# Side-chain changes in a nanobody against a DUF2384 protein

The target was a DUF2384 domain-containing protein from Pseudomonadota.

Target sequence: MDLRWTAFAAICHEEFHRCAFPAELVAACGGHEDIAWATYFHLRGDALAWLSREVPALDGDTPESLLGADQADAVRHCLWSMPC

Starting nanobody, numbered sequentially along the chain: DVQLVESGGGLVQAGGSLRLSCAASGFTLDDDIMYWGRQAPGKGREWVSGINLTYNITAYASSVKGRFTISRDNAKNTLYLQMNNLKPEDTALYYCAKIEIDYRLRNYREAPDYWGQGTQVTVSS

Computed backbone of the complex, before any changes:
């Protein structure tokens, strides 16, 4: 894992204790904890809905479809580019 | 030009303390993420601690949590790592790094990071 992503995800993790559905979100992210932390950091209560949404930055794919297709890194790039 | 210069390393006995400094130039400690990494002999680089400078959110690797504290002094434009209760497994070259977060970039691998030459910490038993 790139240390730039690691540093970013670790910051997101510090906010993850605020999530009311942590196990559900990790499961929805295919077990990718770092992606769950970053998704919650940006989207908060909308995190679960976003994972099944067609996202223009992902060429209309859903994050969950890319996670299932071994393209987790595409989801990380999308989460990295989101404004804080 | 962005420059990062680490100092404060040395030889210390187990249980001892050191404070590392990372003197920054070319930017102010207001935005972005900075972090400390380390590289032990024969091992890959390991992330140790980071800070989101905008929101003042700090994070630590599990191996150092409770023993190390990241902090900053904006007046001195310096990042610190206070290392307490040092162990032989903390022996490594320690370096600080800055990640320039530019939301116009589409790929985090394209985000420039800057890092210094490092400062050696050696913990004897």
């Amino acid at each position: 894992m790139d240390l730039r992503w690691t540093a970013f995800a670790a910051i997101c993790h510090e906010e993850f204790h605020r999530c009311a559905f942590p196990a559900e979100l990790v499961a929805a992210c295919g077990g990718h904890e770092d992606i769950a932390w970053a998704t919650y950091f940006h989207l908060r209560g909308d995190a679960l809905a976003w994972l099944s949404r067609e996202v223009p930055a992902l060429d209309g794919d859903t994050p969950e479809s890319l996670l299932g297709a071994d393209q987790a890194d595409a989801v990380r790039h999308c989460l990295w580019s989101m404004p804080c | 030009d962005v420059q990062l210069v680490e100092s404060g390393g040395g030889l210390v006995q187990a249980g001892g303390s050191l404070r590392l400094s990372c003197a920054a130039s070319g930017f102010t400690l207001d935005d972005d993420i900075m972090y400390w990494g380390r590289q032990a002999p024969g091992k890959g680089r390991e992330w140790v601690s980071g800070i989101n400078l905008t929101y003042n959110i700090t994070a630590y690797a599990s191996s150092v949590k409770g023993r190390f504290t990241i902090s900053r002094d904006n007046a001195k434009n310096t990042l610190y790592l206070q290392m307490n209760n040092l162990k032989p497994e903390d022996t490594a070259l320690y370096y600080c790094a800055k990640i320039e977060i530019d939301y116009r970039l589409r790929n985090y691998r394209e985000a420039p990071d800057y890092w210094g030459q490092g400062t050696q910490v050696t913990v004897s038993s």

All structures and effects on binding were predicted by computation, and none was measured experimentally.

1. G50W with I51F was predicted to diminish binding greatly relative to the starting design, which remained the baseline, the best design so far. Both CDR2 residues had only grazed target I11, and the variant could not be placed reliably on the target. Glycine has no side chain, so its site may have lacked room for tryptophan.

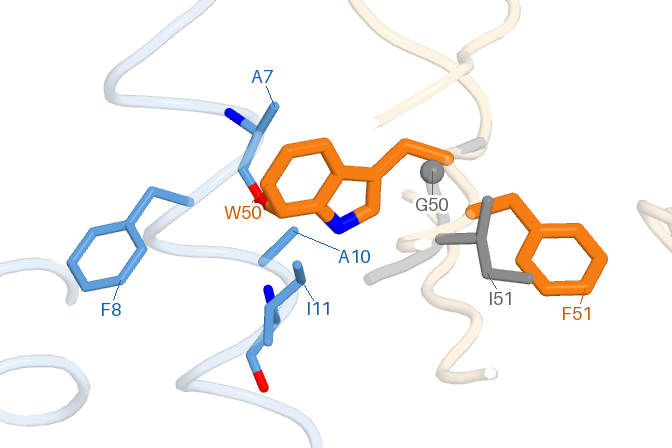
G50W and I51F near target A7, F8, A10 and I11, with old side chains gray, new ones orange and target residues blue. Here and below, any dashes link polar atoms that lie close in one sampled model; the description keeps to bonds found in a majority of the models.

2. Y35M with Y108S left predicted binding about the same, and neither was kept. In CDR1, M35 held target A7 but lost L3. In CDR3, Y108 had packed against target D2, W5, R76, H77 and W80 and hydrogen-bonded to D73, whereas serine made no lasting contact. Binder I33 gained target I11, but the contacts did not explain why so large a loss was tolerated.

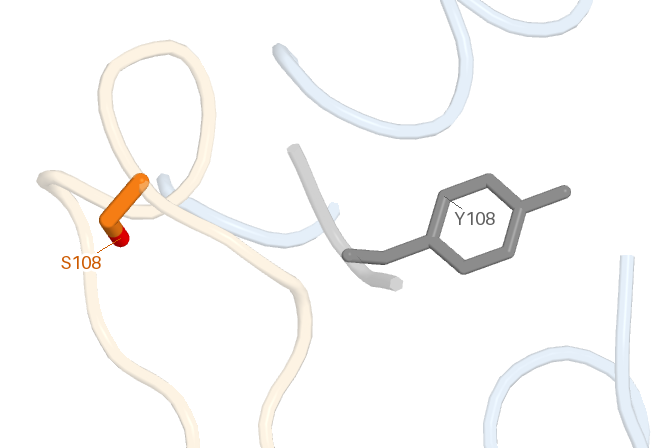
Y108S, with the old binder laid onto the new pose and no target residue near enough to draw.

3. I57L with R109E made the nanobody less likely to bind, by the model. In CDR2, I57 had lain against target I11, E14, E15 and F41, while leucine reached only I11 and E15. In CDR3, E109 lost the salt bridge to target D73 and brought negative charge near D2. Poorer fit, repulsion or both may have been responsible.

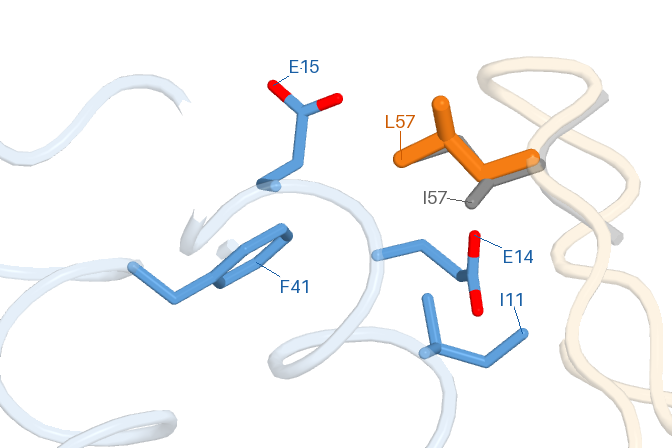
I57L beside target I11, E14, E15 and F41.

4. Together, N52I, I57H and A59Y were predicted to diminish binding sharply. All three original CDR2 residues had touched target I11, and the variant had no dependable binding pose. Rings at binder positions 57 and 59 may have crowded this target helix.

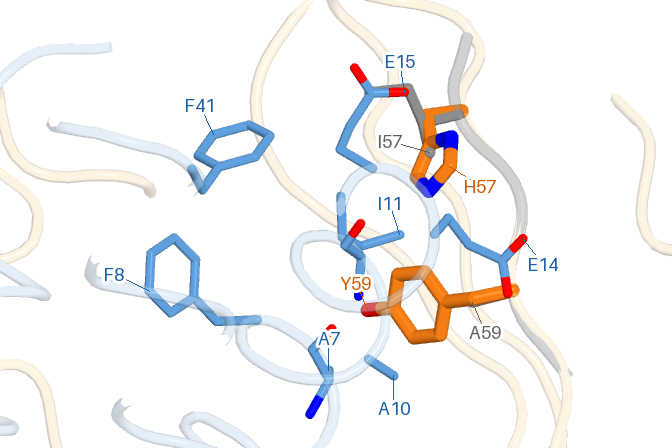
I57H and A59Y laid onto the earlier pose, near target A10, I11, E14, E15 and F41.

5. The variant with I57H and Y108F was far less likely to bind, by the model, and its placement was uncertain. Histidine put a polar ring where isoleucine had met hydrophobic target I11 and F41, and phenylalanine lacked the hydroxyl suited to bonding with target D73. Their effects could not be separated.

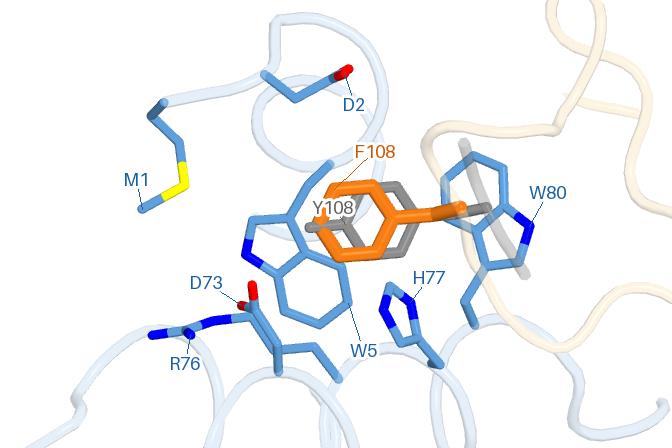
Y108F among target D2, W5, D73, R76, H77 and W80.

6. Combining I57E, Y103F and Y108R greatly diminished predicted binding, and no convincing complex emerged. In CDR3, Y103 had only brushed target S81, but the other changes put charges at well-packed sites. Binder E57 may have been repelled by target E14 and E15.

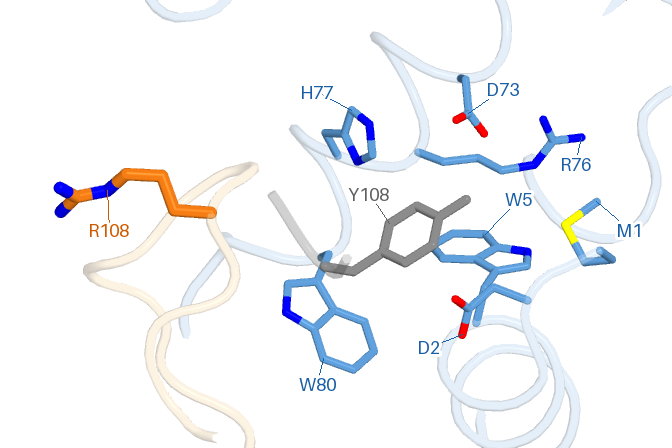
Y108R laid onto the earlier pose, near target W5, D73, R76, H77 and W80.

7. With I51R, A59R and N107T, the model found binding much less likely and gave no reliable pose. Binder A59 had nestled against target A10, I11 and E14, a space probably too tight for arginine. The CDR3 change also replaced an asparagine that had hydrogen-bonded to target H77.

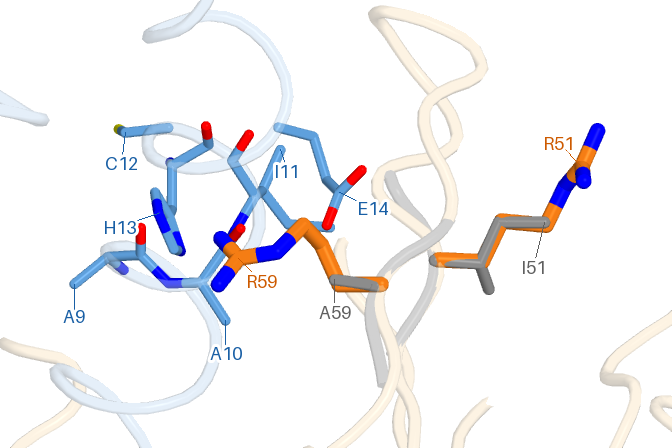
A59R and I51R laid onto the earlier pose, near target A10, I11, H13 and E14.

8. Y35M, I99Q and Y108W made no appreciable difference to predicted binding and were set aside. Binder M35 again lost target L3. In CDR3, Q99 kept the packing against target R4 and W80 and added a hydrogen bond to the R4 backbone. Binder W108 covered target W5, R76, H77 and W80 but made no bond to D73. Gains and losses may have cancelled.

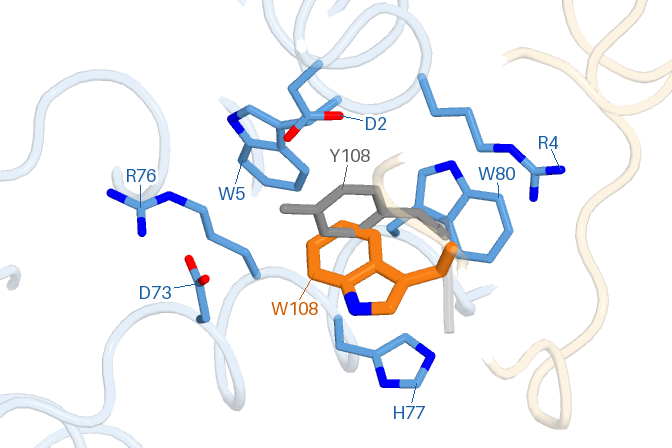
Y108W among target W5, D73, R76, H77 and W80.

9. After Y35F, N107K and A111K, the nanobody was about as likely to bind, by the model, so the baseline stood. Binder F35 still rested on target L3 and A7, suggesting that this packing needed no hydroxyl. The CDR3 lysines lost the hydrogen bonds to target H77 and R4, and the bonds to target D73 also disappeared. The contacts left this tolerance unexplained.

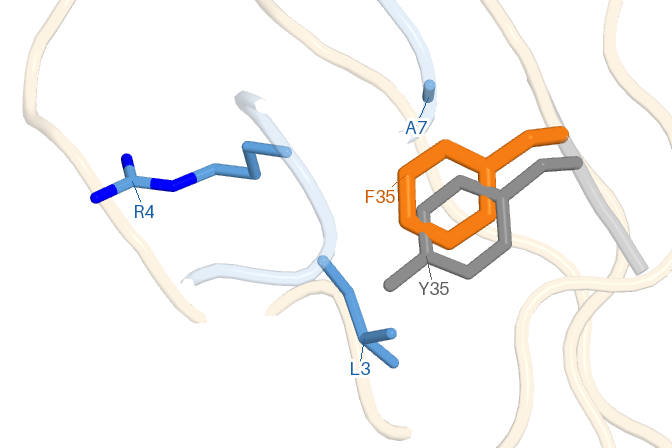
Y35F beside target L3, R4 and A7.

10. A59Y with R106T neither boosted nor diminished predicted binding and was not adopted. The nanobody docked differently, however. Its Y59 met target M1, L3 and T6 instead of A10, I11 and E14, while CDR3 position 106 went from skimming target A57 and H77 to skimming F8. Tyrosine perhaps could not fit the original site.

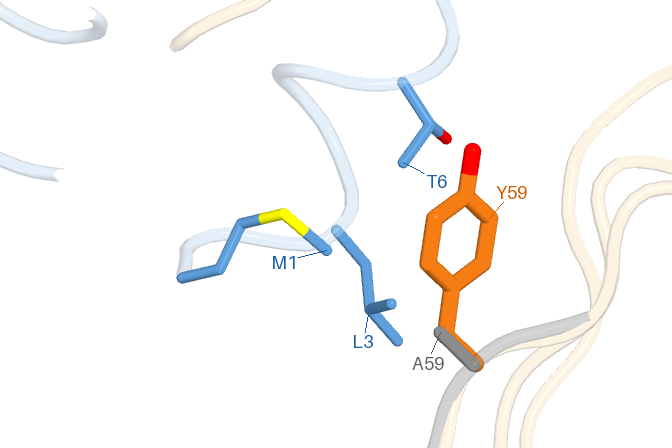
A59Y near target M1, L3 and T6, with the old binder laid onto the new pose.

11. A59E, R109K and A111Q were predicted to diminish binding severely, leaving no trustworthy pose. Glutamate at binder position 59 would have brought bulk and like charge toward target E14. The other changes may have disturbed the CDR3 segment whose backbone had bonded to target R4.

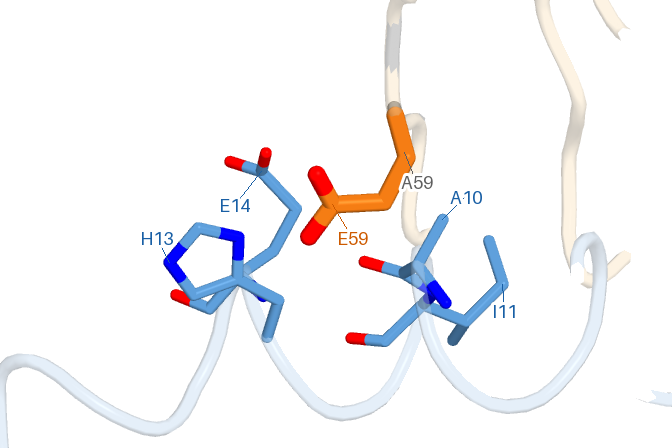
A59E laid onto the earlier pose, near target A10, I11, H13 and E14.

12. N107D with R109N left the modelled likelihood of binding essentially unchanged, and the baseline was retained. Binder D107 lost the hydrogen bond to target H77. Binder N109 gave up the salt bridge to target D73 but kept its backbone bond to R4, suggesting that the salt bridge was dispensable.

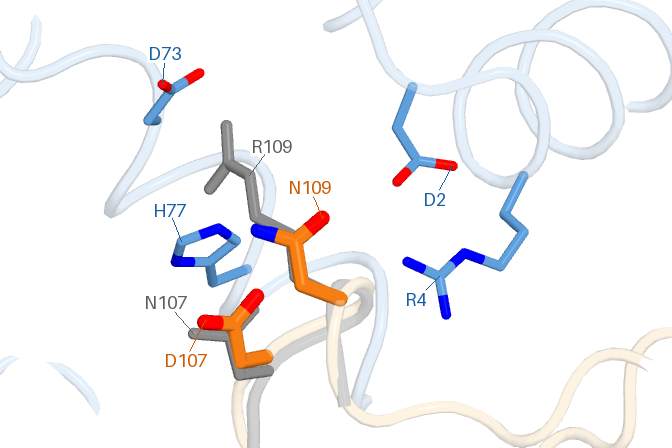
R109N and N107D near target D2, R4, D73 and H77.

13. Y55R, Y103G and N107S had little effect on predicted binding and were not carried forward. In CDR2, R55 traded contact with target C84 for packing on F41, close to the like charge of target R44. Binder G103 still only brushed target S81, and binder S107 bonded to target H77 through its backbone. These exchanges appeared to balance.

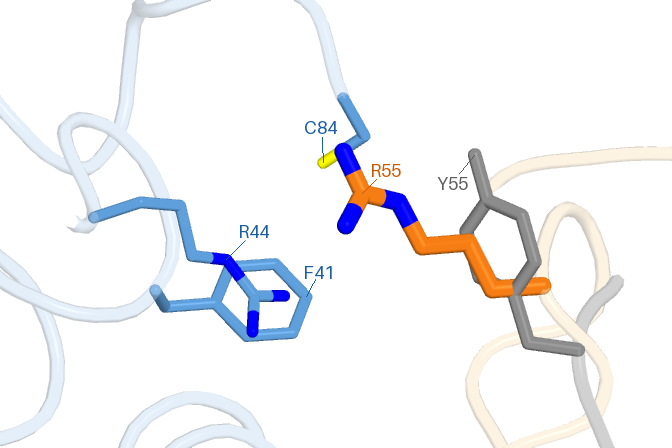
Y55R beside target F41, R44 and C84.

14. A variant carrying Y55H, N107S and Y108F was roughly as likely to bind as the baseline, by the model, and did not replace it. Binder H55 scarcely reached target C84, while binder S107 again made a backbone bond to target H77. Binder F108 preserved the tyrosine's packing without the bond to target D73. This tolerance made I57H the likelier cause of the loss in variant 5.

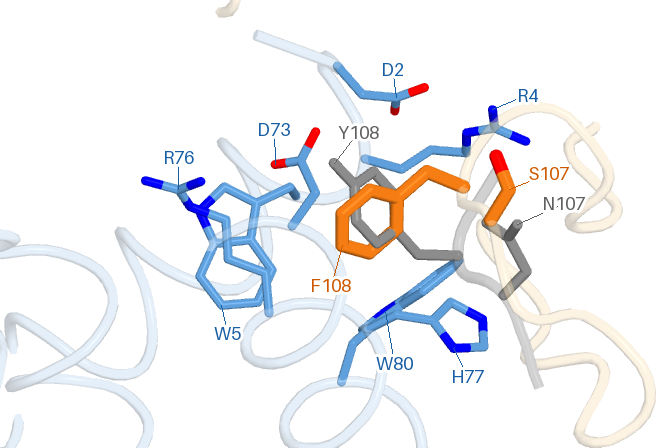
Y108F and N107S near target R4, W5, D73, H77 and W80.

15. G50Y, A59S and D113Y made binding far less likely, by the model, with no well-defined complex. The first two enlarged small residues facing target I11 and may have crowded it. The third removed a negative CDR3 side chain that had lain against the positive target R4.

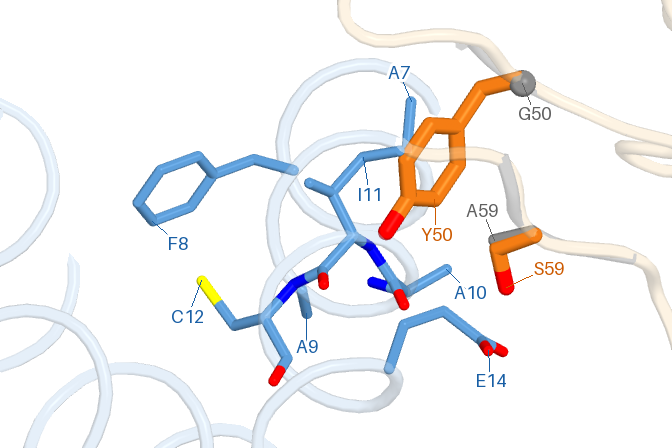
G50Y and A59S laid onto the earlier pose, near target A7, A10, I11 and E14.

16. N52L, Y55R and N107S were predicted to boost binding, and this variant became the baseline. Binder N52 had packed only on target I11, whereas leucine also reached F41 and C84. Binder R55 again met target F41, and binder S107 lightly touched target H77. Better hydrophobic packing by leucine was a plausible cause, since the other two changes had brought no gain in variant 13, although Y103G there clouded the comparison.

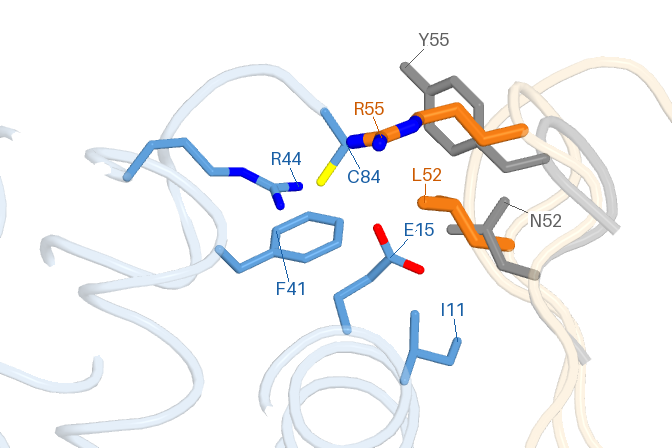
Y55R and N52L near target I11, F41, R44 and C84.

17. I101T with L105V made the nanobody more likely to bind, by the model, and both joined the baseline. In CDR3, I101 had packed against target W80 and S81, and the backbone of binder L105 had bonded to target H77. Neither smaller replacement kept a steady contact, so the contacts did not account for the gain.

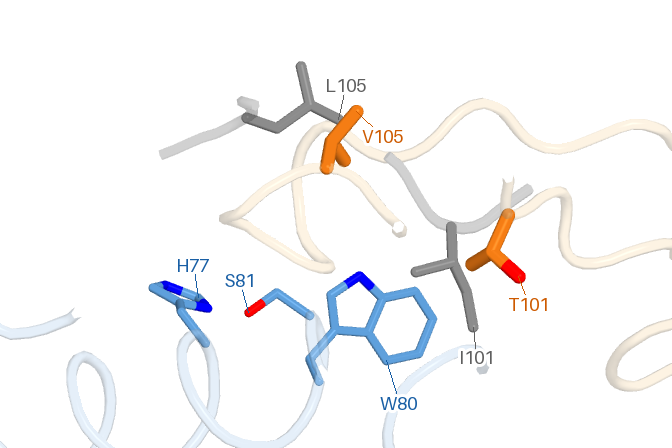
I101T and L105V near target H77, W80 and S81.

18. I33L, T101I and Y103P diminished predicted binding and were dropped. In CDR1, L33 added target A7 and I11 to the contact with F8, and binder I101 regained target W80. However, proline lost the tyrosine's packing on target P83, and binder I57 lost target E14. These losses, a stiffer loop or the reversal of I101T may have outweighed the added packing.

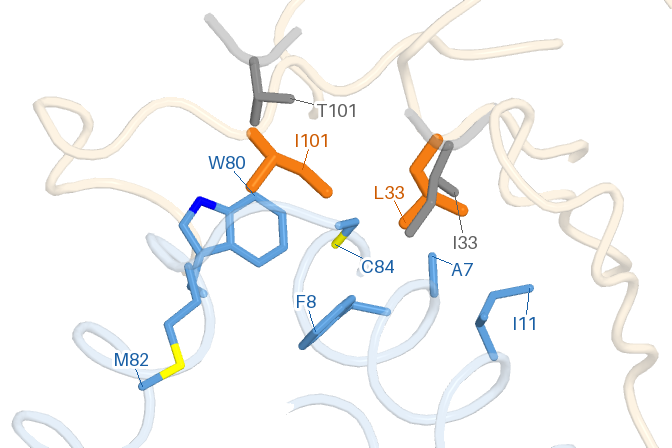
I33L and T101I near target A7, F8, I11 and W80.

19. I57H, E110Q and P112W were predicted to diminish binding greatly. Binder H57 kept target E15 but lost I11, E14 and F41. CDR3 positions 110 and 112 lost their faint contacts with target R4, as binder R109 lost its backbone bond to that residue. Histidine again seemed a poor substitute, although the CDR3 changes may have contributed.

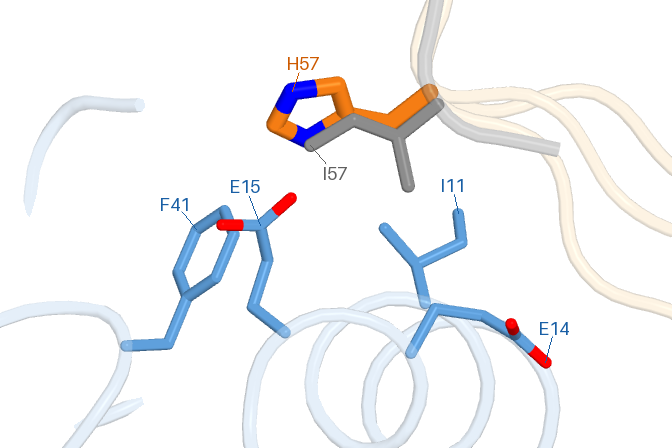
I57H beside target I11, E14, E15 and F41.

The best design was variant 17, which carried N52L, Y55R, I101T, L105V and N107S. By the model, it was far more likely to bind than the starting nanobody, and its interface was predicted with moderate confidence.

Final sequence: DVQLVESGGGLVQAGGSLRLSCAASGFTLDDDIMYWGRQAPGKGREWVSGILLTRNITAYASSVKGRFTISRDNAKNTLYLQMNNLKPEDTALYYCAKIETDYRVRSYREAPDYWGQGTQVTVSS

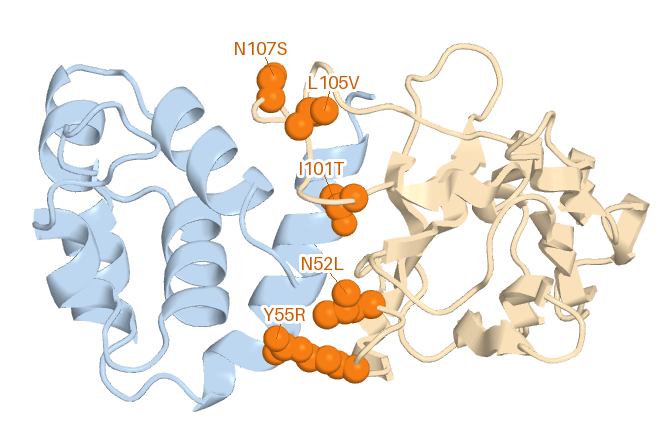
The final complex, with the target pale blue, the binder pale orange and side chains that differ from the start as orange spheres.

Around target I11, F41 and C84, the predictions favored aliphatic side chains from binder L52 and I57, with small residues at positions 50 and 59. Binder I33, Y35 and framework W47 covered the neighboring helical surface from target L3 to A10. In CDR3, the favored design held target R4 through backbone hydrogen bonds from positions 108, 109 and 111 and a salt bridge from D113, while binder I99 and Y108 packed on target W80. Other aromatic rings at position 108 preserved most of its packing, though even serine was tolerated once. The smaller pair T101 and V105 was preferred despite making less contact.

The predictions argued against replacing binder I57, putting a ring at position 50, enlarging A59, or placing a negative charge at position 109 near target D2. Because changes always came in groups, each of these preferences remained an inference.